A tyrosine sits on a strand of the target, a bacterial GRAM domain-containing protein, with aromatic rings from the CDR1 and CDR3 loops of a nanobody binder gathered around it. Elsewhere in the site, a target loop offers a run of phenylalanines.

Target sequence: MLGAIDVYSFLLTDDEQILKKDLANLYCDGEAFNGALYLTNDRIVFVGYILDINNKYLEEIPLTHVQELKQEKTFFFIPNVLVITTIKERILKFVVNRRSEWYSNILEQINK

Starting nanobody: EVQLVESGGGLVQPGGSLTLSCAASGFSVSNYESAWYRQAPGKKRELVAGINVFGNTKYMDSVKGRFTISRDNAKNSVYLQMNSLRAEDTAVYYCATAIFRGGDFHEVWGQGTLVTVSS

The predicted pose of the binder on its target:
Amino acid sequence: MLGAIDVYSFLLTDDEQILKKDLANLYCDGEAFNGALYLTNDRIVFVGYILDINNKYLEEIPLTHVQELKQEKTFFFIPNVLVITTIKERILKFVVNRRSEWYSNILEQINK
Amino acid sequence: EVQLVESGGGLVQPGGSLTLSCAASGFSVSNYESAWYRQAPGKKRELVAGINVFGNTKYMDSVKGRFTISRDNAKNSVYLQMNSLRAEDTAVYYCATAIFRGGDFHEVWGQGTLVTVSS
């Protein structure tokens, strides 16, 4: 359990709390990234690495920038794709375990 | 240039074992979920086993405890270890991966490898 998720981190602001985190893959802009997805009281953050730990990739989506949140079927056997469309119409597809929990928890934060 | 190639099929006695291999090229298997399907003559293709990017697996009920799917990222390959084989396992076995291209996921399939379980 130690290892991959402990390597993926980002800086929080003083009043920001992590509400959910897990390993995730991000697919956007023709690229695939291995990393971790975080939900905070303020934003959705993906942190990944390309090739080595020093080549960090960071994607931040403030909760107010989420235009659409939806779930997609997988192609084979596990429904685990969460789709976020931002207000700039960028589409980010995340593969996560327990995708339904992620969906519900993000909706709760957006609607608060 | 995206390709999956299965190997390791053959003739085996009931109760025997085989290891199927699926070598991928043109993409990294570590980024995508992969599955083994099989199709017996006159039957629909059916999911046998799957593995997602985090290593979580799923098996059809009739193969649970006998078959194991695994992935070797260094060899860019997916495997199916088949133990305690039965006549009903006779089929062409296919490897499949869902890859991300052009903003969406698309299926890639291998050509298949025949497994025959017979006395």
């Amino acid at each position: 359990m130690l290892g991959a998720i402990d390597v993926y981190s980002f800086l929080l602001t003083d009043d920001e709390q992590i509400l959910k985190k897990d390993l995730a893959n991000l697919y956007c802009d023709g690229e695939a990234f291995n990393g971790a997805l975080y939900l905070t009281n303020d934003r959705i953050v993906f942190v990944g690495y390309i090739l080595d730990i020093n080549n960090k990739y960071l994607e931040e989506i403030p909760l107010t920038h989420v235009q659409e949140l939806k779930q997609e079927k997988t192609f084979f056997f596990i429904p685990n794709v969460l789709v976020i469309t931002t207000i700039k119409e960028r589409i980010l597809k995340f593969v996560v375990n327990r995708r339904s929990e992620w969906y519900s928890n993000i909706l709760e934060q957006i609607n608060k | 240039e995206v390709q999956l190639v299965e190997s390791g099929g053959g003739l085996v006695q009931p109760g025997g074992s085989l290891t199927l291999s699926c070598a991928a090229s043109g993409f990294s298997v570590s980024n995508y979920e992969s599955a083994w399907y099989r199709q017996a003559p006159g039957k629909k293709r059916e999911l046998v086993a799957g593995i997602n990017v985090f290593g979580n697996t799923k098996y059809m009920d009739s193969v649970k405890g006998r078959f194991t799917i695994s992935r070797d990222n260094a060899k860019n390959s997916v495997y199916l270890q088949m133990n305690s084989l039965r006549a009903e396992d006779t089929a062409v076995y296919y490897c499949a991966t869902a890859i991300f291209r052009g903003g969406d996921f698309h299926e890639v399939w291998g050509q298949g490898t025949l497994v025959t379980v017979s006395s």

All structures and binding effects here are computed, and none has been tested by experiment. Numbering runs sequentially along each chain, which makes that tyrosine target Y27. Each design modifies the running best, initially the starting nanobody, and its substitutions carry forward only if predicted binding improves.

Swap in I to W at position 51 and F to Q at position 100, and the binder ends up far weaker in prediction. Beforehand, binder F100 in CDR3 rests against target Y27, C28 and G30, while binder I51 in CDR2 only grazes target F77. The variant cannot be placed reliably on the target. Losing the ring is a plausible cause, though the bulky tryptophan may contribute.

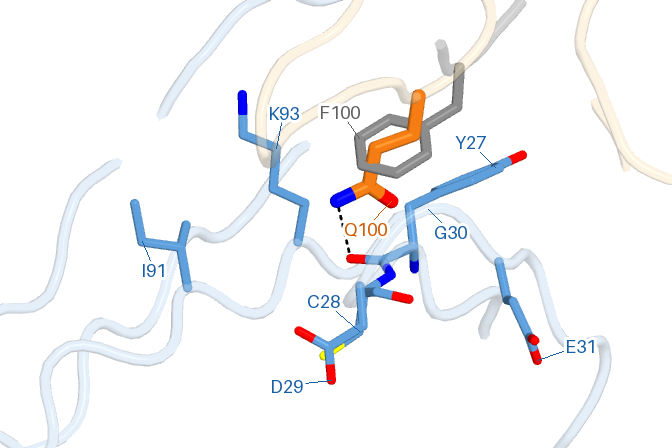
F to Q at position 100, with the old side chain gray, the new one orange, and target residues including Y27, C28 and G30 blue. Each close-up shows one of several predicted models, with close polar atoms joined by dashes; the discussion ignores those that don't recur across predictions.

Let's talk about N to G at position 52 with E to D at position 107. The pair hurts predicted binding. Glycine gives up the asparagine's faint contacts with target F77, N80 and N97, while aspartate keeps the glutamate's contact with target F75. Binder F54 also loses target N97, and binder K58 loses target F77, so the flexible glycine may loosen CDR2.

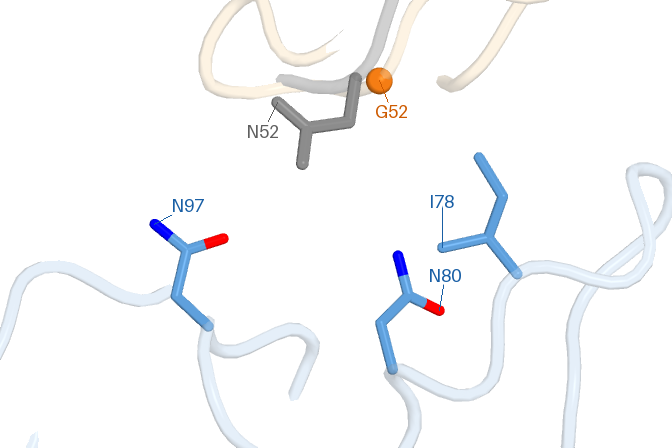
N to G at position 52, with target I78, N80 and N97.

The variant with E to D at position 33 and F to Y at position 54 is predicted to bind far worse. Binder E33 originally lies against target T74 and F76, and binder F54 against target L23, A24, V95, V96 and N97. No dependable arrangement emerges afterward. The shorter acid may not reach, or the added hydroxyl may suit that largely nonpolar patch poorly.

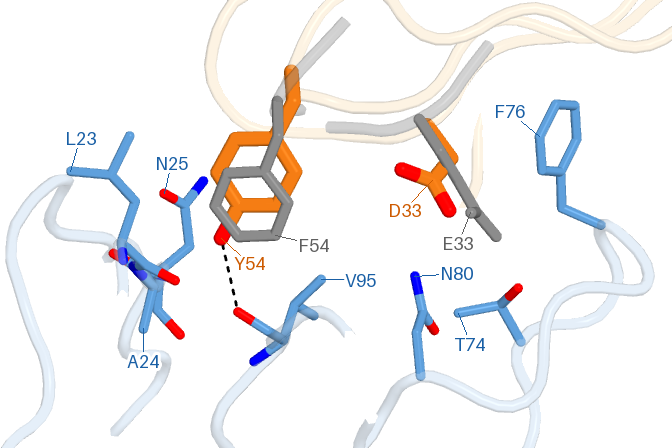
F to Y at position 54 and E to D at position 33, with target L23, A24, T74, F76 and V95.

By the model's reckoning, K to Y at position 58 makes a weaker binder than the running best. The lysine lies along target F77, whereas tyrosine finds no lasting contact. A flexible chain may fit beside that ring where a rigid one cannot.

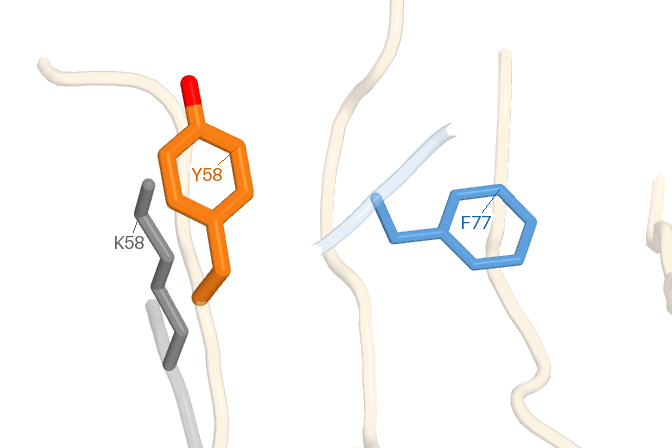
K to Y at position 58, with target F77.

The predicted effect of K to M at position 58 with H to L at position 106 is a reduction in binding. Methionine preserves the packing against target F77, and leucine brushes target F75 as histidine does. These contacts leave the decline unexplained.

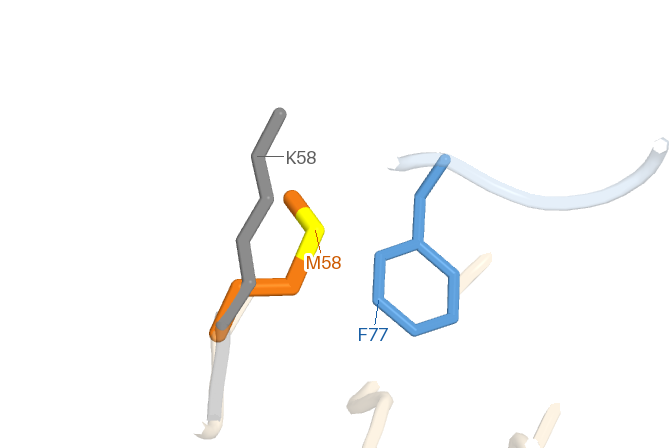
K to M at position 58, with target F77.

Swap in N to Y at position 31, and the modelled binder ends up stronger. This CDR1 position keeps its backbone hydrogen bonds to target N25 and Y27. The asparagine touches target A32 and hydrogen bonds to target N34, while the tyrosine lies across target A32, F33 and N34. Broader coverage of the strand probably outweighs the lost hydrogen bond. This design becomes the running best.

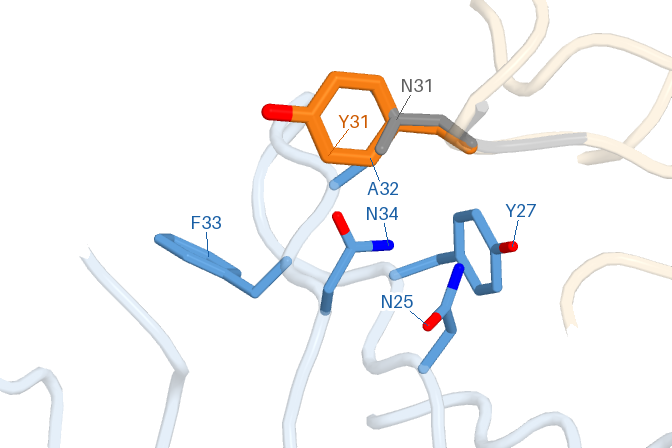
N to Y at position 31, with target N25, Y27, A32, F33 and N34.

The variant with G to W at position 50 is expected to bind about as well as the running best. Glycine hardly reaches target F77, while tryptophan presses against target F76 and I78. Binder S30 gains a backbone hydrogen bond to target N34, but binder K58 loses target F77. Gains and losses may cancel, and the glycine stays.

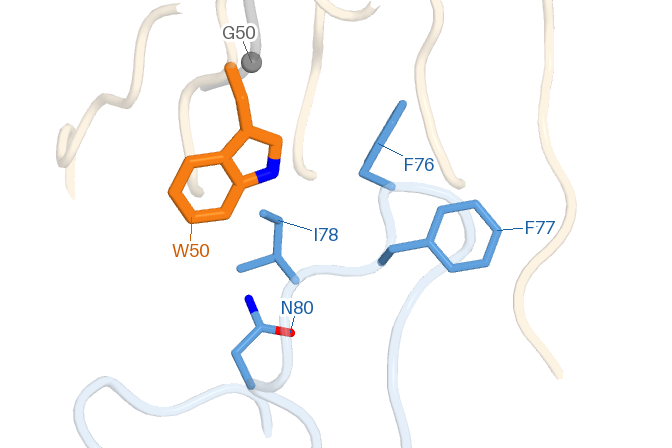
G to W at position 50, with target F76, F77 and I78.

Consider E to L at position 33 with I to T at position 51. Together they hurt predicted binding badly. In the running best, binder E33 sits against target T74, F76 and F77, hydrogen bonding to the threonine and the backbone of F77, while binder I51 is peripheral. The variant has no trustworthy placement. Leucine's side chain cannot make those hydrogen bonds, a likely explanation that this pairing cannot isolate.

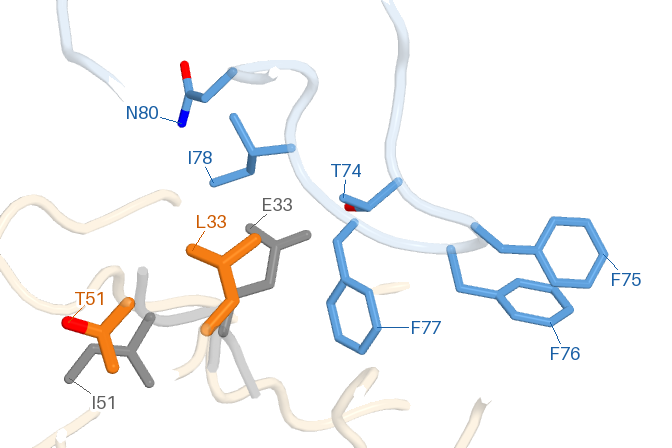
E to L at position 33 and I to T at position 51, with target T74, F76 and F77.

By the model's reckoning, E to P at position 107 gives as good a binder as the running best, and it is not kept. Both residues lean on target F75, and binder Y32 gains contact with target A32. The negative charge appears dispensable here.

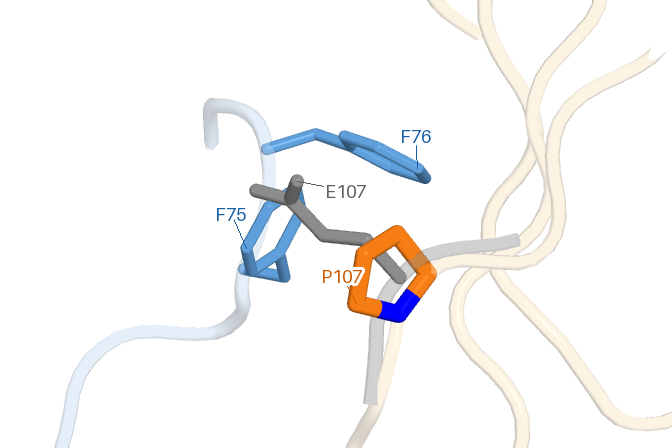
E to P at position 107, with target F75 and F76.

The computed effect of G to R at position 50 with D to E at position 104 is a reduction in binding. Binder D104 forms a salt bridge with target K93, close to the like charge of target E72, but the longer glutamate only skims the lysine. Arginine loses the glycine's slight contact with target F77 and finds no steady partner.

The binder also shifts: its Y37 and A98 gain target F77, its E33 and A35 lose target F76, and its N56 loses a hydrogen bond to target N97. Either substitution could drive this movement.

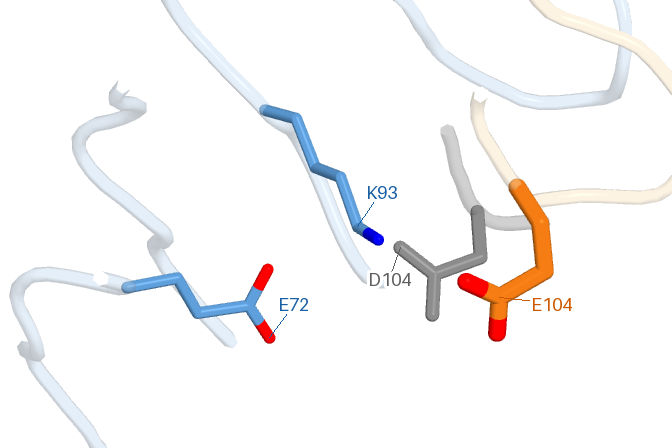
D to E at position 104, with target E72 and K93.

Swap in I to N at position 51, and the binder is predicted to bind much like the running best, which stays. Either residue merely grazes target F77, and binder V53 loses target N25 at little apparent cost.

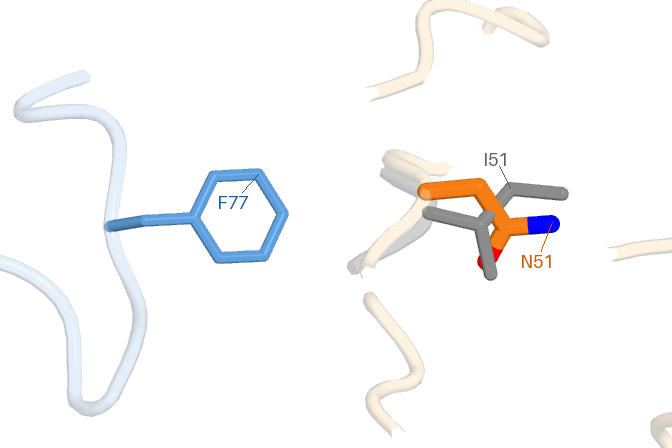
I to N at position 51, with target F77.

Let's talk about F to L at position 105. It hurts predicted binding severely. The phenylalanine packs against target Y27 and K93 in the running best, and with leucine the model finds no convincing complex. Leucine is also hydrophobic, so the ring's size and flat face probably matter.

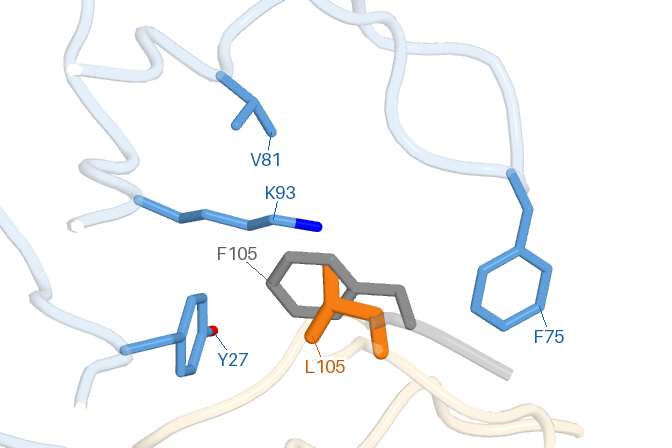
F to L at position 105, with target Y27, F75, V81 and K93.

The variant with F to M at position 54 and T to N at position 97 binds far worse in the model. Methionine retains target L23, A24 and V95 but loses V96 and N97, although binder V53 picks up target V95. Binder position 97 stays at the fringe of target F76. Incomplete coverage of the patch may explain the drop, though the new asparagine could also disturb CDR3.

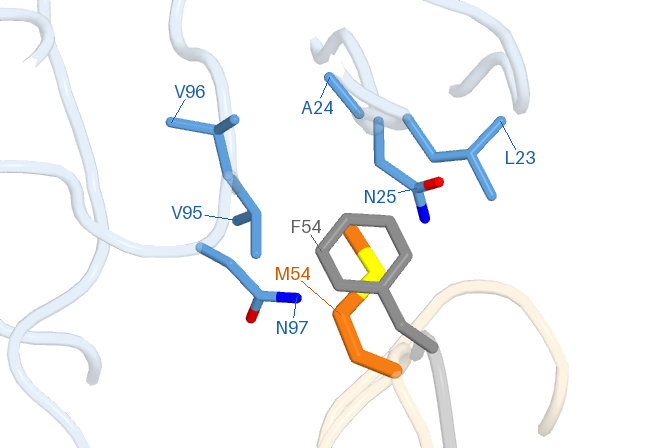
F to M at position 54, with target L23, A24, V95, V96 and N97.

By the model's reckoning, I to R at position 51 with F to Y at position 100 makes a stronger binder. Tyrosine keeps the ring against target Y27, C28 and G30 and adds a hydrogen bond to the backbone of target D29. Arginine loses the isoleucine's glancing contact with target F77, and binder V53 loses target N25. The new hydrogen bond is a plausible source of the gain, but neither substitution is tested alone. Both enter the running best.

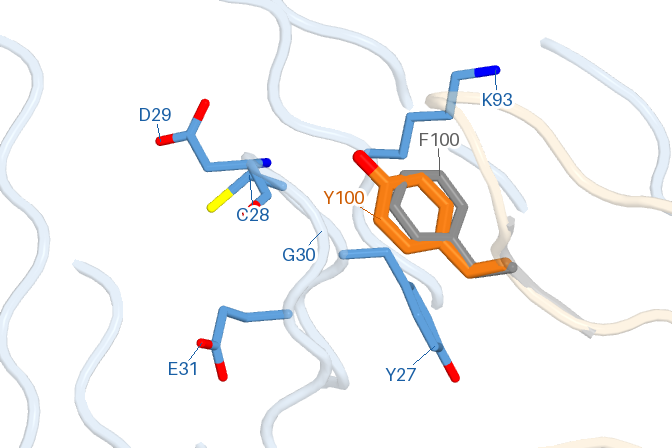
F to Y at position 100, with target Y27, C28, D29 and G30.

The predicted effect of S to H at position 30 with Y to G at position 100 is a large reduction in binding. Binder S30 scarcely meets target N34, whereas binder Y100 covers target Y27, C28 and G30 and bonds to target D29. The variant has no reliable placement, plausibly because glycine removes that whole side chain and makes CDR3 more flexible.

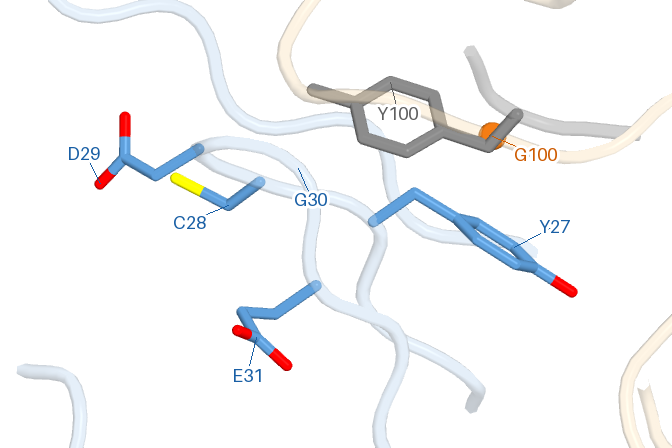
Y to G at position 100, with target Y27, C28, D29 and G30.

Swap in Y to M at position 32 and F to E at position 105, and the modelled binder ends up far weaker. Both original rings rest on target Y27, and binder F105 also meets target K93. The new complex is too uncertain to read, but a possible charge pair with that lysine seems no replacement for aromatic packing.

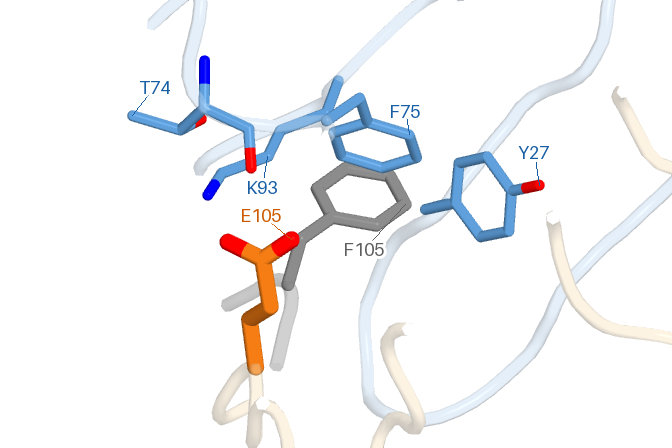
F to E at position 105, with target Y27, F75 and K93.

Take S to E at position 30 with Y to A at position 32. The pair greatly hurts predicted binding. Glutamate turns a faint contact with target N34 into a hydrogen bond, but alanine loses target Y27. Binder Y31 also loses its backbone hydrogen bond to target N25, and binder Y100 its bond to target D29. This suggests that binder Y32 helps position its neighbors.

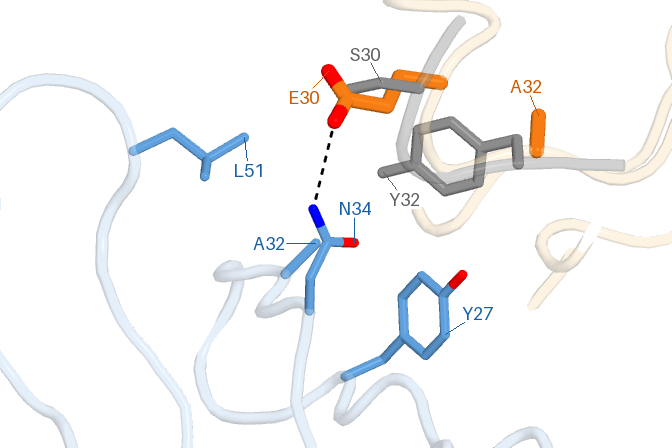
S to E at position 30 and Y to A at position 32, with target Y27, A32 and N34.

The best design overall carries N to Y at position 31, I to R at position 51 and F to Y at position 100. It is predicted to bind far better than the start, and its interface is modelled with confidence.

Final nanobody: EVQLVESGGGLVQPGGSLTLSCAASGFSVSYYESAWYRQAPGKKRELVAGRNVFGNTKYMDSVKGRFTISRDNAKNSVYLQMNSLRAEDTAVYYCATAIYRGGDFHEVWGQGTLVTVSS

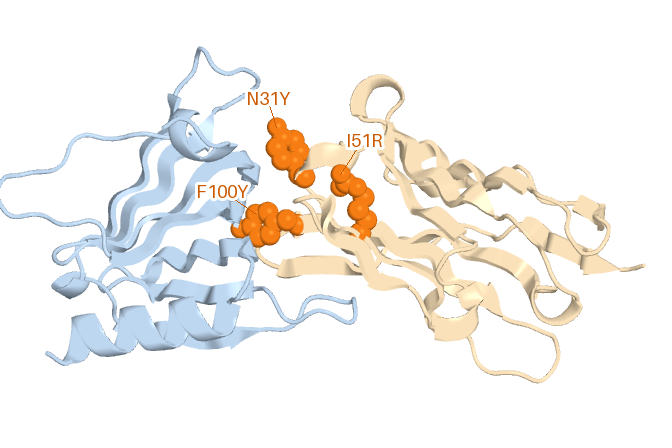
The whole final complex, with the target pale blue, the binder pale orange, and side chains that differ from the start as orange spheres.

The predictions favor surrounding target Y27 with aromatic rings at binder positions 32, 100 and 105, with tyrosine at 100 also reaching the backbone of target D29. They favor tyrosine at binder position 31 along the target's A32 to N34 strand, and phenylalanine at 54 on the patch around target L23 and V95. Among charged residues, they favor binder E33 bonding to target T74, binder D104 pairing with target K93, and binder K58 lying against target F77. The evidence is most direct at positions 31, 58 and 105, where substitutions are made singly.

Binder positions 50, 51 and 107 tolerate some change. The predictions argue against trading interface rings for smaller or nonaromatic side chains, and against assuming that a similar residue is safe: designs that shorten binder E33, lengthen D104 or add a hydroxyl to F54 all fare worse, though each alongside another substitution.